# Substitutions in a minibinder against an ANTAR domain-containing protein

The target is an ANTAR domain-containing protein from an Armatimonadota bacterium.

Target sequence: METYRTLLVIPDPAERTAAHAVLTDAGEQVVGEAATLAELEASFNDNSPEVVLLDATLLPMPQELRDLLHPAALVVVRSAEPDTETLLAITHSGAFATLTKPFTPEDAVAEIALAVMRNEDLLQCNAELDKVQTRLADRIVIEKAKGLLIQHEGLTEPEAFKRIHFAARKANRTMREVSDETVARFADGVGNA

Starting binder: MLSRRSRRRIRQAQIAEVRALAEVLARLIREVKRDDDPDNAEILAILMRQFRRAVRLYRELRR

Backbone model:
Amino acid sequence: METYRTLLVIPDPAERTAAHAVLTDAGEQVVGEAATLAELEASFNDNSPEVVLLDATLLPMPQELRDLLHPAALVVVRSAEPDTETLLAITHSGAFATLTKPFTPEDAVAEIALAVMRNEDLLQCNAELDKVQTRLADRIVIEKAKGLLIQHEGLTEPEAFKRIHFAARKANRTMREVSDETVARFADGVGNA
Amino acid sequence: MLSRRSRRRIRQAQIAEVRALAEVLARLIREVKRDDDPDNAEILAILMRQFRRAVRLYRELRR
């Protein structure tokens, strides 16, 4: 069973102490505790937790804090019958799972694992999307540079590619970086020379 | 405990984010397919894998 570095955020001291004991019994690593959103922010920066277990009474949280917490899986701890306002706040919180107070070690293990798996899928999907978008943007610039070399220096397409590739390898730079320089060179009017 | 409708409301922000991600992936897949570049095969494989992941997550969050 995987253990997750957990930041426990519950205002009430007695509830927080009880929840800490439950998480420890569940085999989770409590890396920090907080009673307020300000303490959460400070502890998050200090501990880089994988999971934030947040009492619903602290919702809603500011957008800036939601953005800070984005890398971690959010699990909201709530009462069994939250009022409408609390339910709406949970709805907008970005939580991947909830735990109903009081919760058992078995419930904590299950819901934390679900939240982490869901969060990891989303993070991985976004990371792979970002990589592809960068590769496509780089391709556009590289193709523009090749076109300029063909047009202005009379190279064939393979020769233009080889020129950029060789320059990148020789300088220990990316194809995109060399291509950016090539585009800039022709934009500065060097083509009249 | 909570009904399916209530559980989906709790996760509504995440459902919306994952749906938006799937839509971006679908759009990119269509754009890359229009370009008949053989180097696109690796890009399409990555996009298709992430699209299937996003759709699966979307369905799971709605359960």

Every structure here is a prediction, and every effect on binding is judged from how the modelled interface scores, not from measurement.

## 1. Arg53Gly

Arg53Gly scores far below the starting binder, which remains the working design. Arg53, in the binder's second helix, lies against target Asp121 and Gln124 and forms a salt bridge with Asp121. The mutant has no reliable predicted placement. Glycine removes the side chain and favors helices poorly, so both packing and helix stability may suffer.

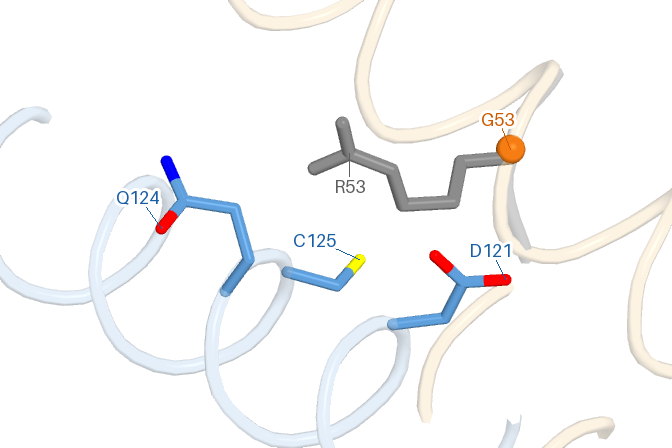
Arg53Gly laid onto the earlier pose near target Asp121, Gln124 and Cys125, with the old side chain gray, the new one orange and target residues blue. The close-ups each come from a single predicted structure, whose polar contacts are dashed; the text goes by what most predictions agree on, which may be fewer bonds.

## 2. Ala13Ile and Leu57Ile

This pair lands far below the working design and is dropped. In the first helix, Ala13 shares a backbone hydrogen bond with target Thr91 and touches His92; in the second, Leu57 rests on target Arg118 and Leu122. The mutant's binding position is uncertain. Isoleucine branches close to the backbone and could crowd either site.

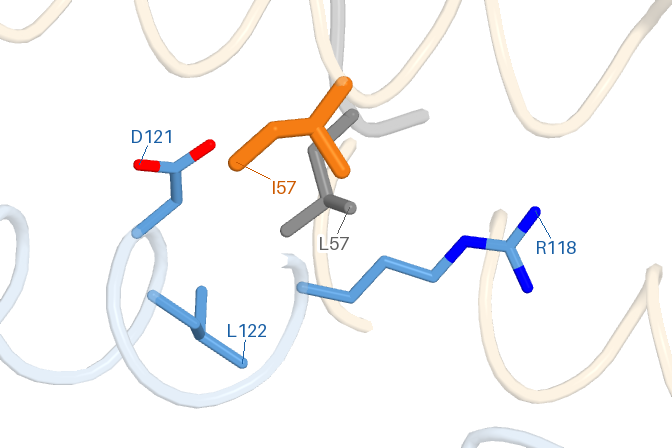
Leu57Ile beside target Arg118, Asp121 and Leu122.

## 3. Leu25Thr and Asn40Tyr

With Leu25Thr and Asn40Tyr, the binder scores far below the working design, and neither is kept. Leu25, in the first helix, covers target Leu129, while Asn40, in the second, hydrogen-bonds to target Arg139. No dependable arrangement emerges for the mutant. Threonine offers less hydrophobic surface and tyrosine may be too long to reproduce the hydrogen bond, but their effects cannot be separated.

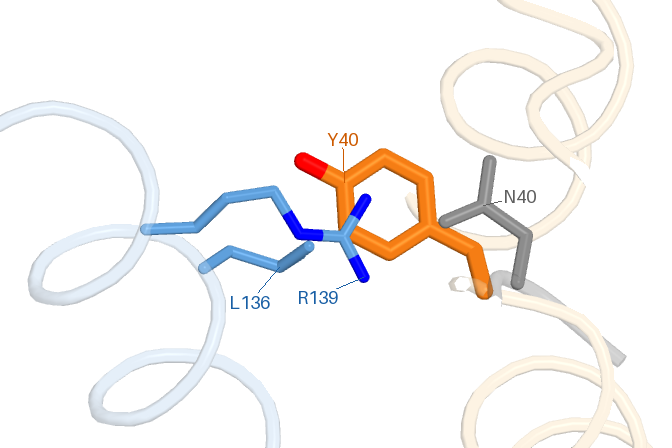
Asn40Tyr laid onto the earlier pose near target Leu136 and Arg139.

## 4. Gln12Asp

Gln12Asp scores below the working design and is set aside. Both side chains touch target Thr91 from the first helix, though farther along, binder Leu21 loses target Asn126. The contacts offer little explanation. Aspartate's weaker preference for helices is one possible cause.

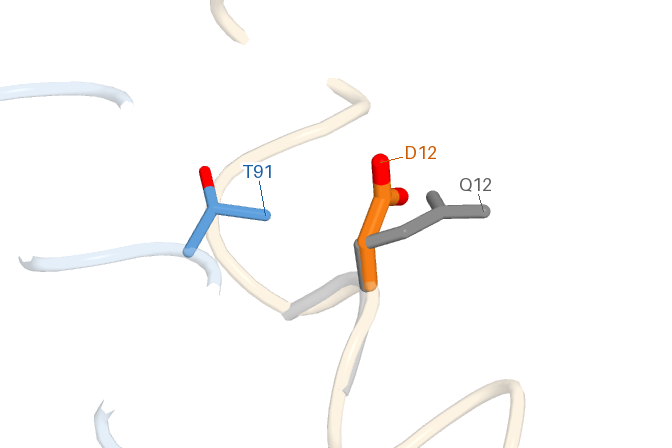
Gln12Asp beside target Thr91.

## 5. Glu17Ile and Gln50Leu

Together these score far below the working design, which stays unchanged. Glu17, in the first helix, lies against target Leu122, which Ile17 only grazes. In the second helix, Gln50 contacts target Cys125 and Glu128, whereas Leu50 contacts Glu128 and Leu129.

The first helix also adjusts. Binder Gln14 gains a hydrogen bond to the backbone of target Ala95, but binder Arg9 and Ala13 lose theirs to target Thr91, and binder Arg7 approaches the like-charged target Arg78. The added hydrophobicity apparently does not make up for this altered fit.

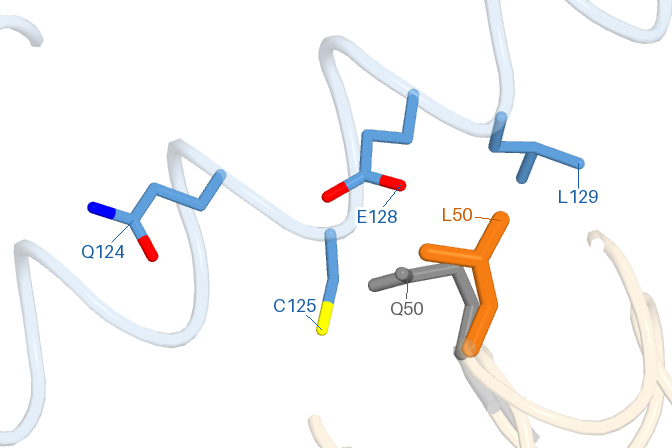
Gln50Leu among target Gln124, Cys125, Glu128 and Leu129.

## 6. Leu47Trp and Ala54Thr

This mutant falls far below the working design and is discarded. Both positions are in the second helix, where Leu47 sits on target Val132 and Ala54 just reaches target Cys125. The prediction cannot place the mutant with confidence. A large indole ring or a branched threonine might hold the helix away from the target.

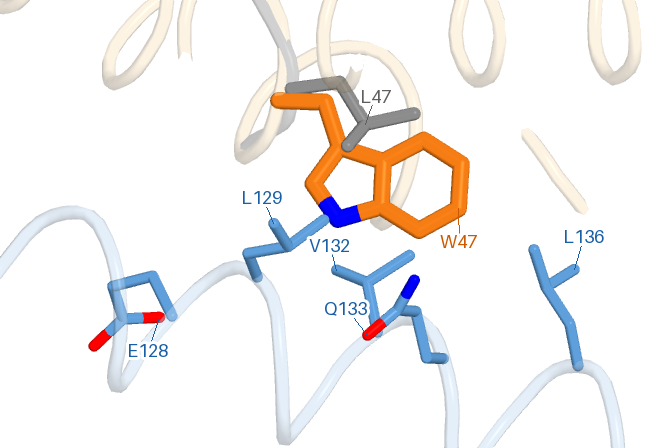
Leu47Trp laid onto the earlier pose near target Glu128, Leu129, Val132, Gln133 and Leu136.

## 7. Arg53Thr

Arg53Thr scores below the working design, so arginine stays. Thr53 touches target Asp121 and Cys125, but the salt bridge to Asp121 and the contact with Gln124 are gone. The drop is smaller than with glycine, suggesting that a short side chain preserves some packing without replacing arginine's reach and charge.

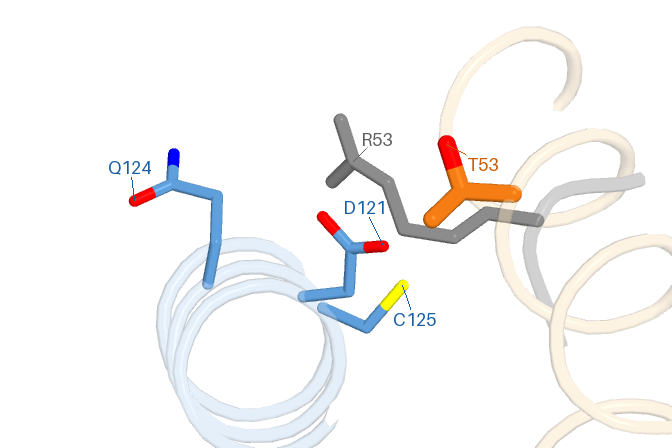
Arg53Thr beside target Asp121, Gln124 and Cys125.

## 8. Ile46Tyr and Arg53Thr

The combination comes in far below the working design and is not retained. Ile46, in the second helix, leans on target Val132, and Arg53 supplies the salt bridge to target Asp121. The mutant lacks a trustworthy placement. Since Arg53Thr alone costs less, Ile46Tyr seems to add to the loss, perhaps because its ring is too bulky here.

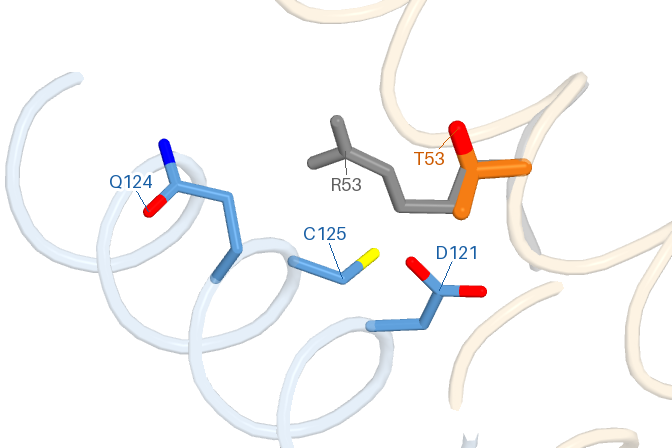
Arg53Thr laid onto the earlier pose near target Asp121, Gln124 and Cys125.

## 9. Leu25Phe

Leu25Phe scores above the working design and takes its place. Leucine reaches only target Leu129, while phenylalanine spans Leu129 and Cys125, about one turn apart on the target helix. Binder Arg53 gains target Cys125 and binder Leu57 gains target Asp121, although binder Leu21 and Gln50 lose target Asn126 and Cys125, respectively. The broader ring probably covers this nonpolar patch more fully.

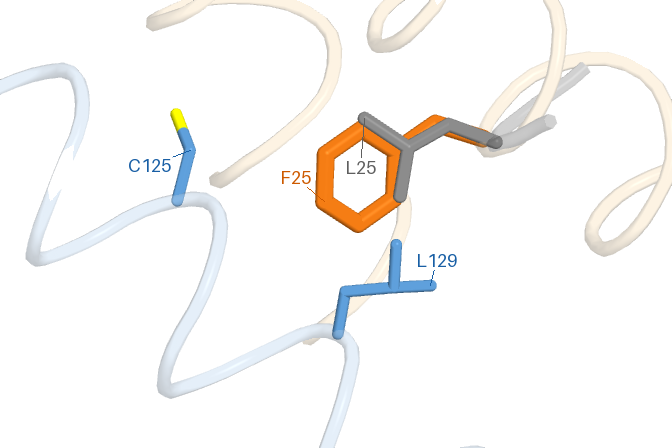
Leu25Phe beside target Cys125 and Leu129.

## 10. Ile10Phe and Glu60Tyr

These substitutions score far below the working design, now carrying Phe25, and both are dropped. Ile10, in the first helix, nestles against target Leu87, Ile90 and Thr98; phenylalanine keeps these and adds Arg78. Glu60, late in the second helix, forms a salt bridge with target Arg118, whereas Tyr60 finds no lasting partner. Binder Leu57 also loses target Asp121. Weaker anchoring at this end is a plausible cause, though Phe10 may contribute.

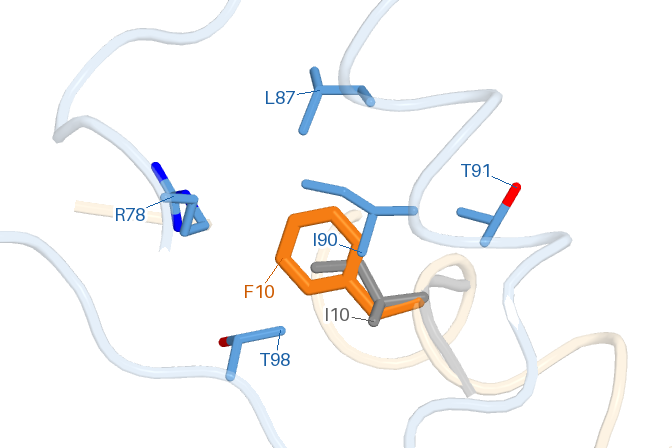
Ile10Phe among target Arg78, Leu87, Ile90, Thr91 and Thr98.

## 11. Ala13Pro and Glu31Arg

This pair scores above the working design, and both substitutions are carried forward. Ala13 by now only brushes target Thr91, while Pro13 packs against it. Glu31, late in the first helix, has no persistent target contact, but Arg31 reaches target Leu136. Binder Leu2 also gains target Leu87, and binder Gln14 hydrogen-bonds to the backbone of target Ala95.

Proline often disrupts helices, yet here it may set a useful local shape, while arginine's long aliphatic stem can lie against leucine. Either or both could account for the gain.

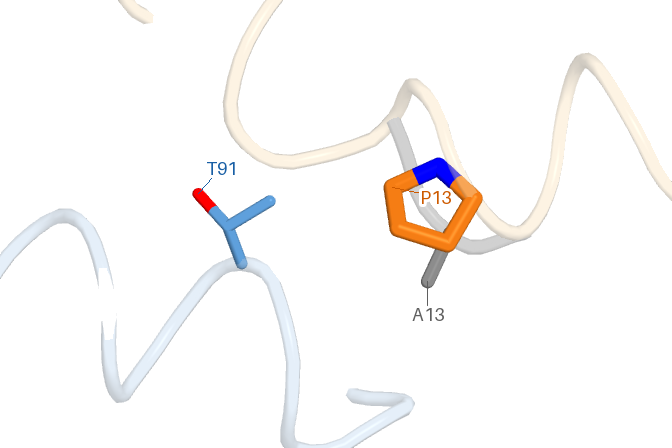
Ala13Pro beside target Thr91.

## 12. Arg11Tyr and Glu60Ser

With Arg11Tyr and Glu60Ser, the mutant scores above the working design and replaces it. Arg11, in the first helix, sits near the like-charged target Arg118; Tyr11 instead lies across target Ala95, Phe96 and Ala97, where a loop enters a strand. Ser60 trades the salt bridge with target Arg118 for hydrogen bonds to it, including one involving backbone.

Exchanging repulsion for aromatic packing likely helps, though neither substitution is tested alone. The salt bridge at position 60 is dispensable in this combination.

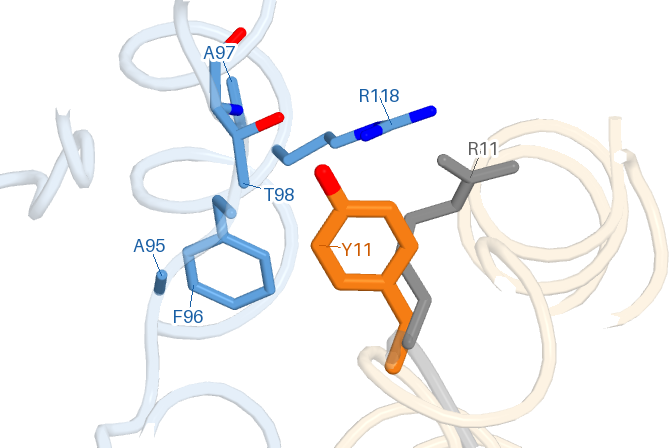
Arg11Tyr among target Ala95, Phe96, Ala97, Thr98 and Arg118.

## 13. Tyr11Asn and Ser60Tyr

The mutant scores far below the working design, which keeps Tyr11 and Ser60. Asn11 gives up the tyrosine's packing and scarcely reaches target Ala95. Tyr60 loses serine's hydrogen bonds and only skims target Arg118. Binder Leu2 and Leu61 also lose target Pro82 and Arg118, respectively. Both sites appear to loosen, so the loss cannot be assigned to one.

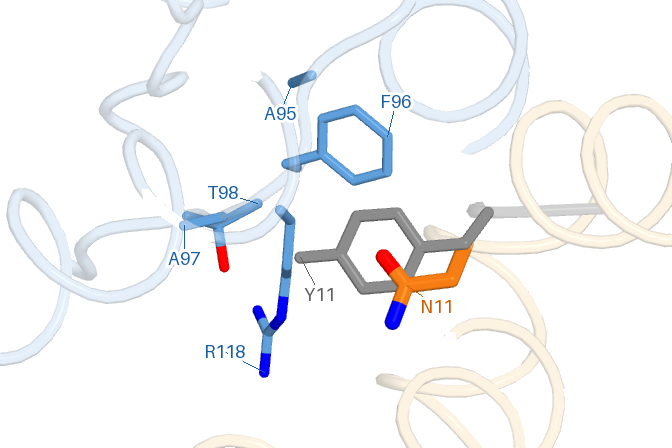
Tyr11Asn near target Ala95, Phe96, Ala97, Thr98 and Arg118.

## 14. Glu42Asp and Leu57Arg

This pair finishes far below the working design and is left behind. In the second helix, Glu42 forms a salt bridge with target Arg135, and Leu57 fits against target Arg118, Asp121 and Leu122. Where the mutant would sit is unclear. Aspartate may be too short for the bridge, while Arg57 would put a charge beside the target's Leu122 and positive Arg118.

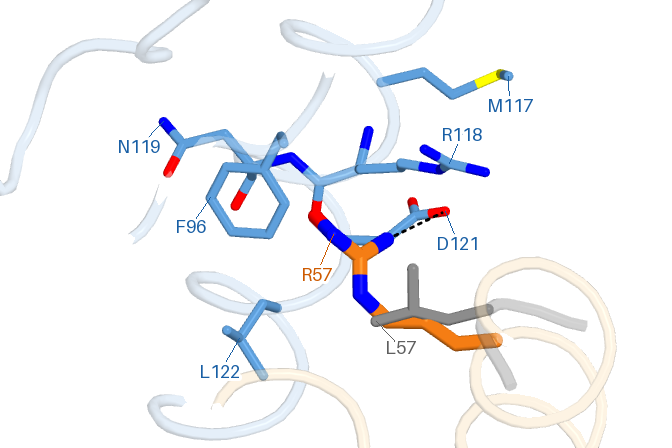
Leu57Arg among target Phe96, Met117, Arg118, Asn119, Asp121 and Leu122.

## 15. Glu17Arg and Ile43His

Glu17Arg with Ile43His scores far below the working design, and neither is adopted. Glu17 contacts target Leu122, and Ile43, in the second helix, contacts target Arg135. The mutant docks differently: Arg17 touches target Leu129, forms a salt bridge with Asp130 and hydrogen-bonds to Gln133, while His43 meets target Glu143. These partners lie farther along the target chain, suggesting that the new polar contacts come at the expense of the original fit.

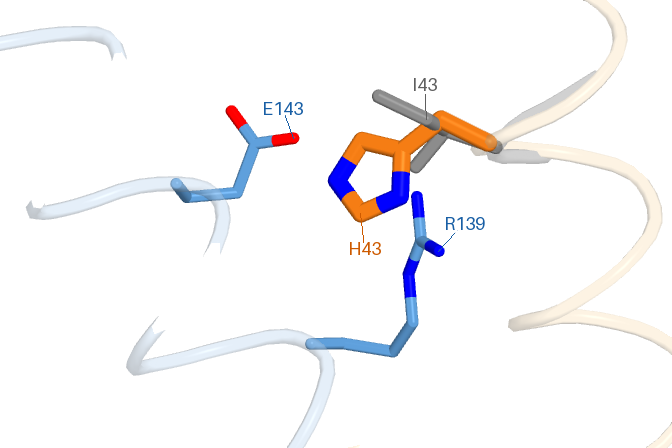
Ile43His near target Arg139 and Glu143, with the old binder laid onto the new pose.

## 16. Leu2Val and Arg53Asn

These score below the working design, which is retained. Leu2, in the binder's opening loop, packs against target Arg78, Pro82 and Leu87, while Val2 makes only a glancing contact with Arg78. Asn53 loses the salt bridge and packing at target Asp121, loses Gln124, and hardly reaches Cys125. Binder Ile46 gains target Val132, but that apparently cannot offset shortening both side chains.

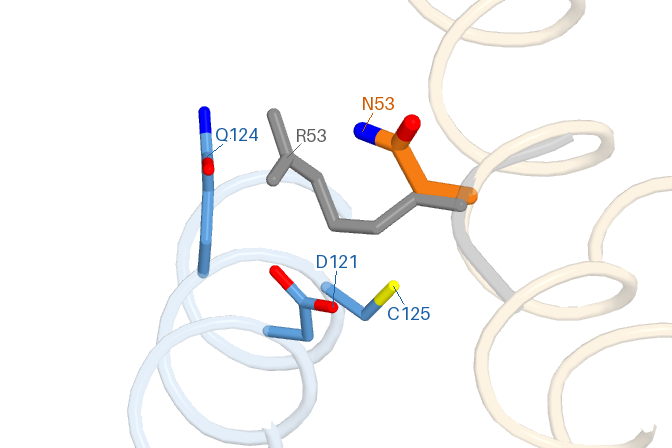
Arg53Asn beside target Asp121, Gln124 and Cys125.

## The resulting design

The best design is mutant 12, which carries Arg11Tyr, Ala13Pro, Leu25Phe, Glu31Arg and Glu60Ser. It scores far above the starting binder, and its interface is predicted with confidence.

Final binder: MLSRRSRRRIYQPQIAEVRALAEVFARLIRRVKRDDDPDNAEILAILMRQFRRAVRLYRSLRR

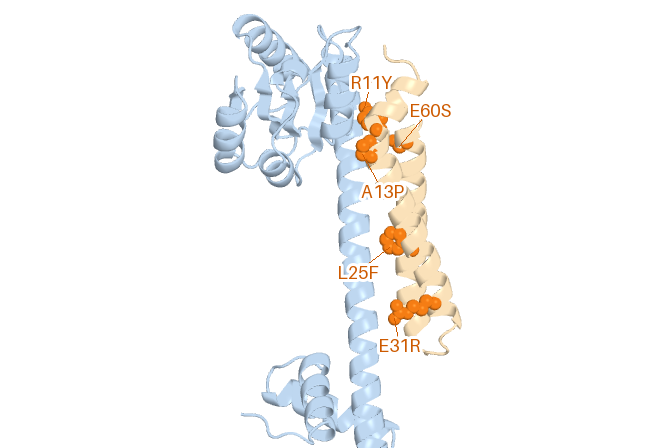
The whole final complex, with the target pale blue, the binder pale orange and side chains that differ from the start as orange spheres.

## What the predictions favor for this target

Along the target helix running through Arg118 to Arg139, the predictions favor well-fitted hydrophobic side chains. Binder Phe25, the only gain isolated by a single substitution, covers target Cys125 and Leu129. Binder Val24, Val32, Leu47 and Leu57 meet target Leu129, Leu136, Val132 and Leu122, respectively.

The charged residues on that helix call for complementary partners. The best supported is binder Arg53 opposite target Asp121, since every mutant replacing it scores lower. Binder Arg56 also pairs with target Asp121, binder Glu42 with target Arg135, and binder Asp37 and Asn40 with target Arg139. A small hydrogen-bonding serine at binder position 60 suits target Arg118.

Near the binder's amino terminus, the predictions favor an aromatic Tyr11 over target Ala95 to Ala97, Pro13 against target Thr91, and Gln14 bonding to the backbone of target Gly94 and Ala95. Binder Leu2 and Ile10 provide nonpolar cover for target Leu87 and Ile90. Binder Arg31 accompanies a gain, but its contact with target Leu136 does not persist in the final model.

The clearest things to avoid are short, uncharged residues at binder position 53 and aspartate at 12. Paired substitutions argue more tentatively against tyrosine at 60, bulky rings at 46 and 47, replacing Glu17 or Leu57, and positive charge beside target Arg118.